Side-chain recognition between a nanobody and DNA polymerase V

The target is DNA polymerase V, possibly a single domain of it: MPRRYEIHIAFRDSIKIAANGRRTVATVDFVAALSKYNHEFTLAEANCWIENYQHSFRDISTEEGERRTFRLYNPNNGGF

The starting nanobody, numbered sequentially along its chain, is: QVQLVESGGGLVQAGGSLRLSCAASGFTSTDLRYRWYRQAPGKEREWVAAISSRTGFTYYADSVKGRFTISRDNAKNTVYLQMNSLKPEDTAVYYCNVIAFYDDGTRAEYWGQGTQVTVSA

All structures and outcomes here are computed, and none has been measured in the laboratory.

The first variant carries F57L in the binder's CDR2, and the modelled interface improves. The phenylalanine rests against target G65, whereas the smaller leucine lies against target R68. Elsewhere, binder R33 loses its packing with target E51, and binder F101 its packing with the target's own F57. The leucine may fit better beside the hydrocarbon stem of the arginine, though the contacts give no clear reason for the gain. This variant becomes the template, the design on which later edits are made and against which they are judged.

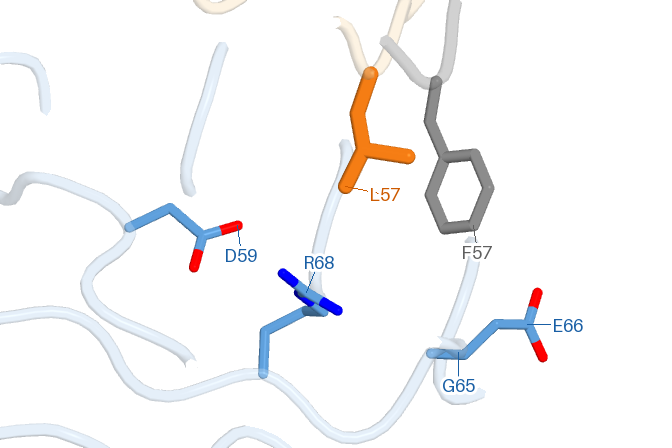
F57L beside target D59, G65, E66 and R68, with the old side chain in gray, the new one in orange and target residues in blue. Here and below, any dashes link polar atoms that lie close in one sampled model; the text goes by what most predictions agree on, which may be fewer bonds.

T55K, also in CDR2, is predicted to make little difference. The threonine only grazes target D59 and R68, and the lysine only grazes T62, E64 and R68. Its positive charge finds no salt bridge despite the nearby glutamate, and binder R54 loses a hydrogen bond to the backbone of target D59. The position seems too peripheral to matter much, and the template keeps T55.

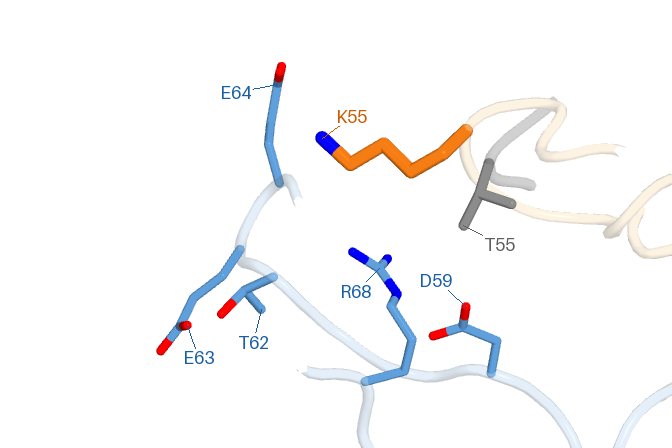
T55K with target D59, T62, E63, E64 and R68.

The CDR2 edit Y59M is computed to be strongly unfavorable. Tyrosine and methionine both pack against N47, C48 and E51 on a target helix, so the contacts alone do not explain the loss. One possibility is that a broad, rigid ring covers this surface better than a flexible chain does. Y59 stays.

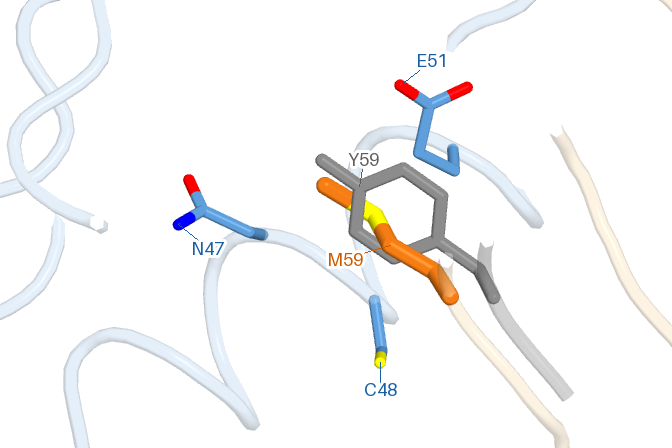
Y59M with target N47, C48 and E51.

With I99T in CDR3, the modelled interface improves. The isoleucine packs against target H55, which the smaller, more polar threonine hardly reaches. Other binder residues adjust: R35 gains a salt bridge and a backbone hydrogen bond with target E51, and framework Y37 settles against H55, while R33 gives up a hydrogen bond to the backbone of target F57. The benefit is probably indirect, with less bulk at 99 letting its neighbors engage the target. T99 joins L57 in the template.

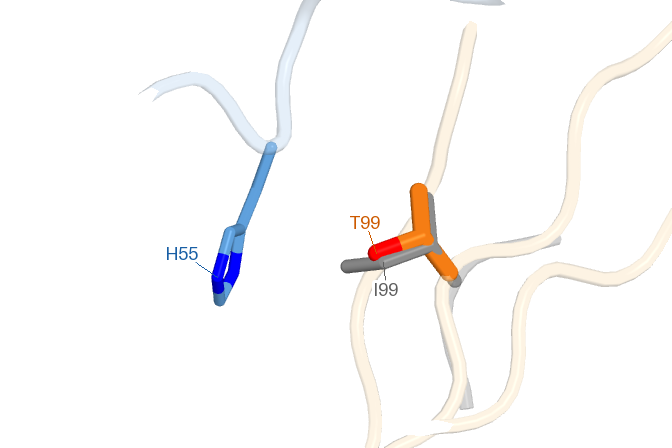
I99T with target H55.

D31W, in CDR1, is predicted to be very harmful. The aspartate packs against target R58 and forms a salt bridge with it. With tryptophan, the model finds no reliable binding arrangement, so no new contacts can be described. Removing the charge and adding a large ring could each be responsible, and the template retains D31.

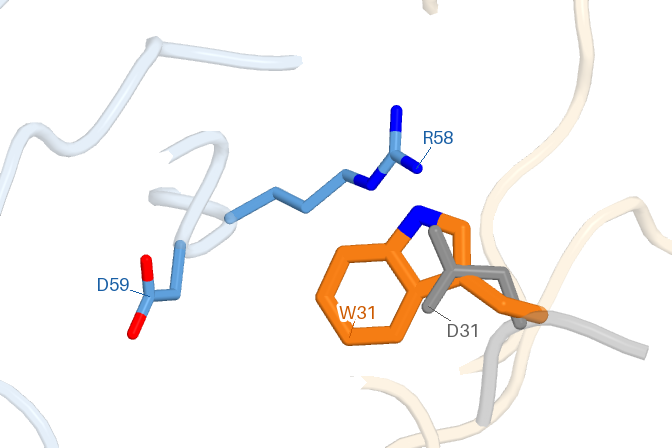
D31W with target R58 and D59, the variant superposed on the template's pose.

The CDR3 edit Y102D is computed to be unfavorable. Both side chains merely brush target Y73 and N76, leaving the result unexplained by direct contacts. The tyrosine may help shape the loop, or a negative charge may be poorly accommodated here. The edit is not kept.

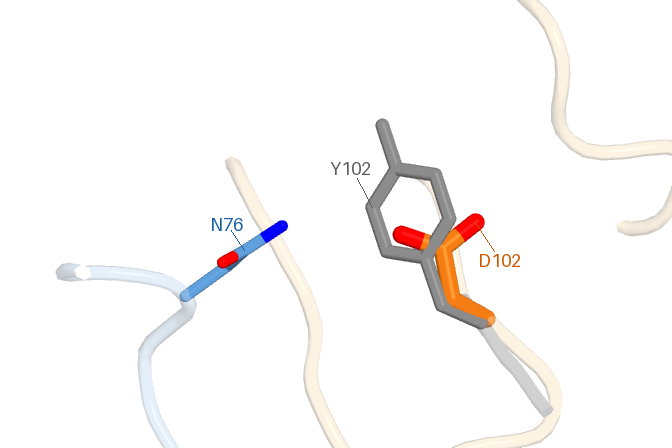
Y102D with target N76.

When the adjacent binder residue is changed by F101I, the modelled interface deteriorates sharply. The phenylalanine lies against a target patch that includes R58 and Y73, while the isoleucine variant cannot be placed on the target with any certainty. Since isoleucine is also hydrophobic, the site probably needs the reach and flat face of a ring, which suit both an arginine and another aromatic group. F101 remains.

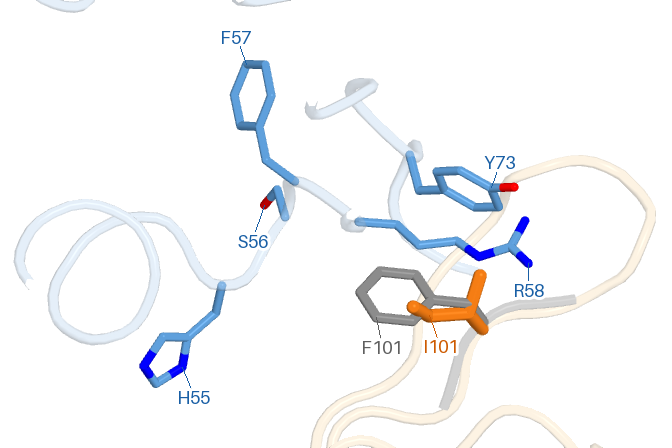
F101I with target H55, S56, F57, R58 and Y73, the variant overlaid on the template's pose.

G105I, further along CDR3, is predicted to be harmful. The glycine makes a main-chain hydrogen bond with the backbone of target N74. Isoleucine preserves it and adds packing against target F80, while binder D104 gains salt bridges with target R22 and R71 and a backbone hydrogen bond to R71. These additions do not account for a loss. Glycine can adopt backbone angles that strain a branched residue, so the cost may lie within the loop. The template keeps G105.

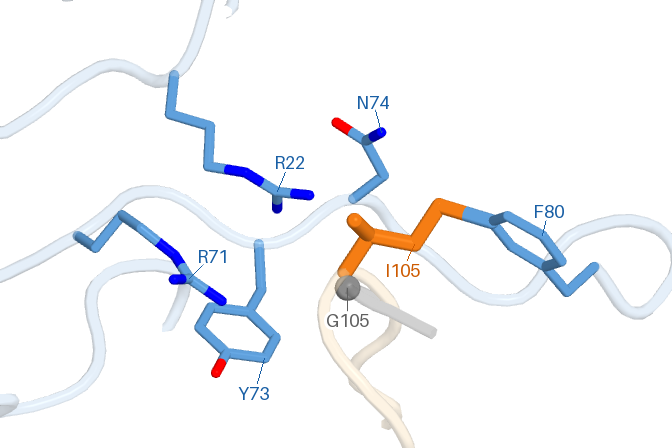
G105I with target R22, R71, Y73, N74 and F80.

T106G, next in the loop, is predicted to be harmless but no improvement. The threonine packs against target N76, whereas glycine has only glancing contact with Y73, N74 and N76. That packing appears to contribute little, and the template is unchanged.

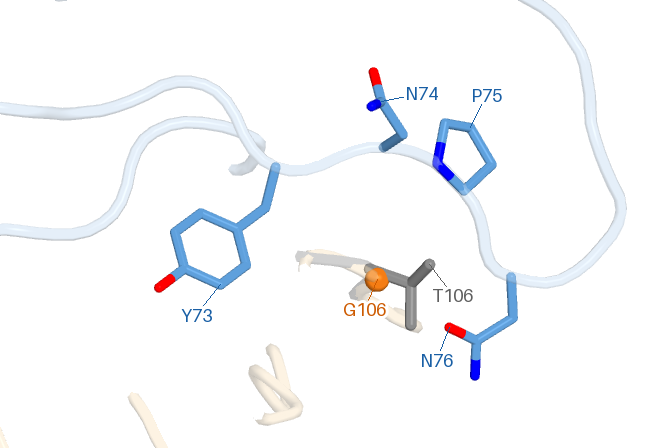
T106G with target Y73, N74, P75 and N76.

Back in CDR1, D31R is computed to be highly unfavorable. The salt bridge from the aspartate to target R58 is no longer possible, and the model settles on no dependable pose. A positive side chain facing R58 would be expected to repel it, although arginine, like tryptophan, also adds bulk. D31 is retained.

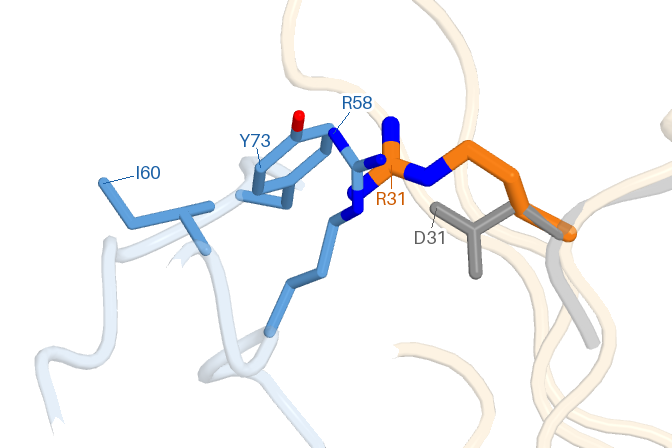
D31R with target R58, I60 and Y73, the variant superposed on the template's pose.

The modelled interface deteriorates with R35L, at the end of CDR1. The arginine forms a salt bridge with target E51, hydrogen bonds to its backbone and to target H55, and packs against H55. Leucine keeps only the packing. Binder R33 picks up contact with H55 and hydrogen bonds to the target backbone at H55 and F57, while binder R54 loses both its bond to the target D59 backbone and its closeness to target R58. The rearrangement apparently cannot replace the polar contacts of R35, which stays.

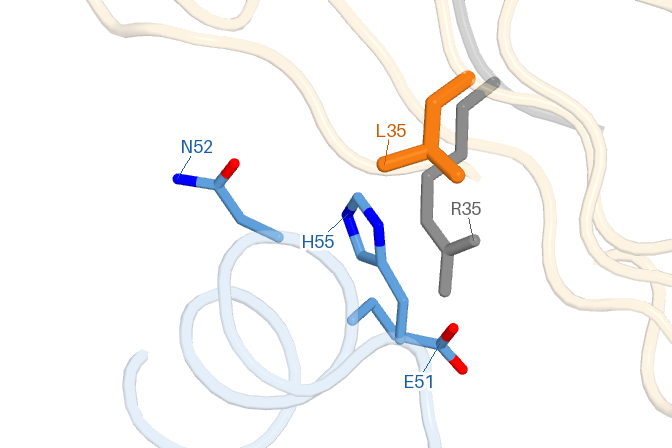
R35L with target E51, N52 and H55.

At the same position, R35Y is predicted to be severely harmful. Tyrosine preserves the hydrogen bond to the target E51 backbone and the packing on H55, and binder R33 again bonds to the backbone of target F57. The salt bridge and the hydrogen bond to H55 are gone. Because tyrosine retains more of the original contacts than leucine yet fares worse, its rigid bulk may add a penalty to the loss of charge. The edit is dropped.

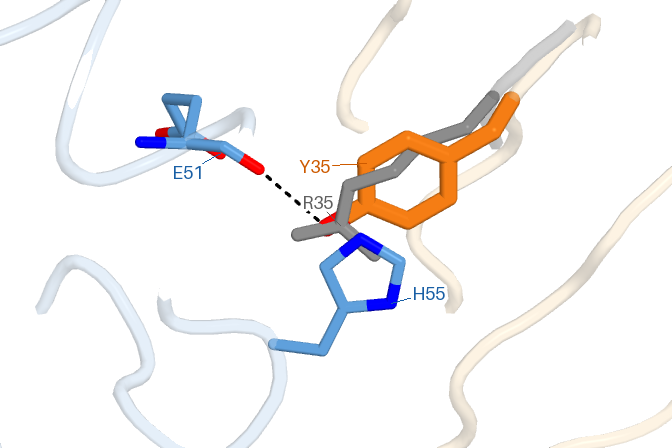
R35Y with target E51 and H55.

R107K, in CDR3, is computed to be roughly neutral. Like arginine, lysine hydrogen bonds to target S56, packs against S56 and Y73, and pairs its backbone with that of N74 and N76. Only the packing on target P75 disappears. The guanidinium group thus seems dispensable, but with nothing gained the template keeps R107.

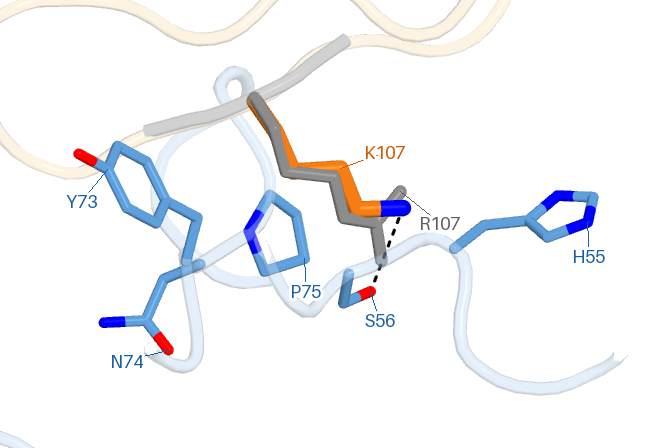
R107K with target H55, S56, Y73, N74 and P75.

The CDR2 edit R54Y leaves the modelled interface about as good as before. The arginine makes a salt bridge with target D59 and packs on I60, but sits close to the like charge of target R58. Tyrosine packs against R58 and D59 instead, and both residues hydrogen bond to the D59 backbone. Losing an attraction and a repulsion together may roughly cancel. R54 stays in the template.

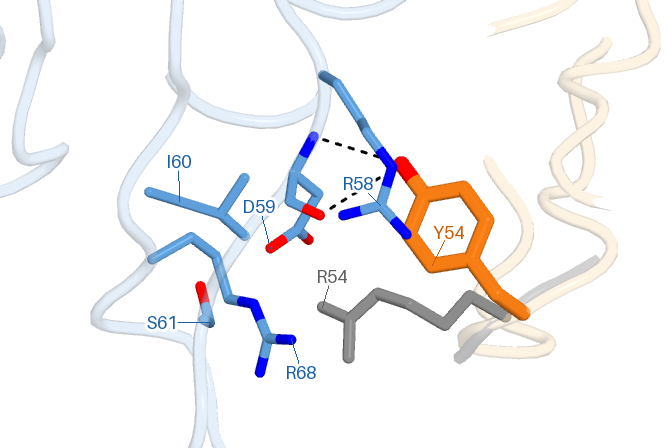
R54Y with target R58, D59, I60, S61 and R68.

D31N, in CDR1, is predicted to be very harmful. Asparagine is nearly the same size and shape as aspartate but cannot form its salt bridge with target R58, and once more no reliable pose emerges. Bulk can hardly be the cause here, which points to the negative charge as the feature missing from all three replacements. The aspartate is kept.

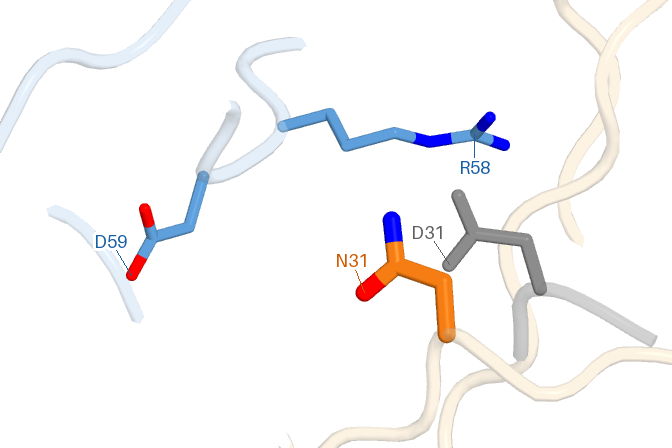
D31N with target R58 and D59, the variant overlaid on the template's pose.

With R35F in the binder, the modelled interface deteriorates greatly. Phenylalanine packs on target H55 but makes none of the arginine's polar contacts with E51 or H55. Binder R33 bonds to the target F57 backbone, but binder R54 loses its salt bridge with target D59, Y59 its packing on target N47, and E109 its hydrogen bond to H55. The pattern suggests that position 35 needs its positive charge and tolerates rings especially badly. R35 remains.

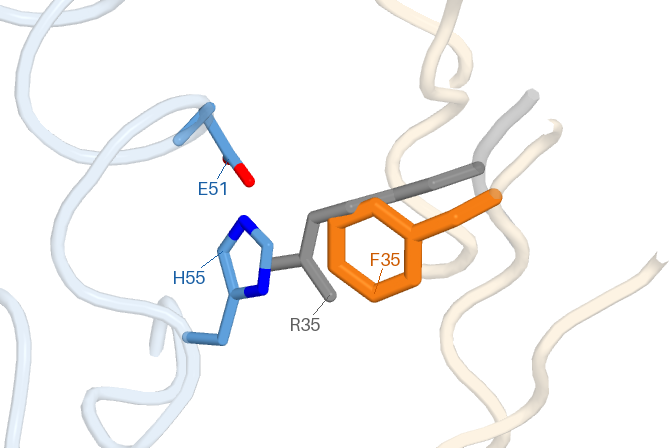
R35F with target E51 and H55.

R107Y, in CDR3, is computed to be favorable. Tyrosine gives up the arginine's hydrogen bond to target S56 but keeps the backbone pairing with N74 and N76. It packs against S56, Y73 and P75 as before and now also against N74, while binder F101 gains contact with S56. Together with the neutral lysine result, this suggests that packing along the target loop matters more here than positive charge. Y107 enters the template.

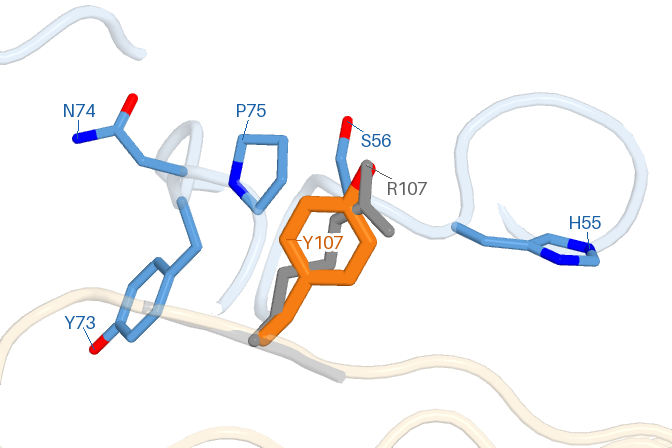
R107Y with target H55, S56, Y73, N74 and P75.

The best design combines F57L, I99T and R107Y. Its predicted interface is much better than that of the starting nanobody and is modelled with confidence. Its sequence is: QVQLVESGGGLVQAGGSLRLSCAASGFTSTDLRYRWYRQAPGKEREWVAAISSRTGLTYYADSVKGRFTISRDNAKNTVYLQMNSLKPEDTAVYYCNVTAFYDDGTYAEYWGQGTQVTVSA

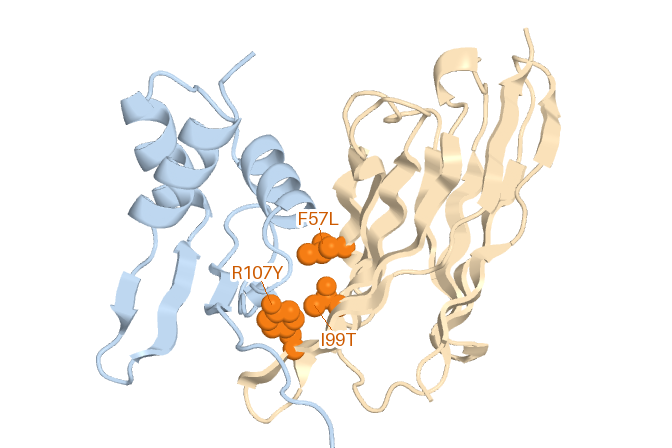
The whole final complex, with the target in pale blue, the binder in pale orange and side chains that differ from the start as orange spheres.

Against this target, the predictions favor two charge pairs: binder D31 opposite target R58, and binder R35 opposite target E51 and beside H55. They also favor aromatic rings at binder 59, against the helix bearing N47, C48 and E51; at 101, against S56, F57, R58 and Y73; and at 107, along the loop from Y73 to P75, where the binder's backbone also pairs with N74 and N76. Smaller side chains are preferred at binder 57 and 99, leucine and threonine respectively, and G105 and Y102 are best left in place. Binder positions 54, 55 and 106 tolerate the replacements tried. The changes to avoid are removing or reversing the charge at 31, putting an uncharged residue and especially a ring at 35, and exchanging the rings at 59 or 101 for nonaromatic chains.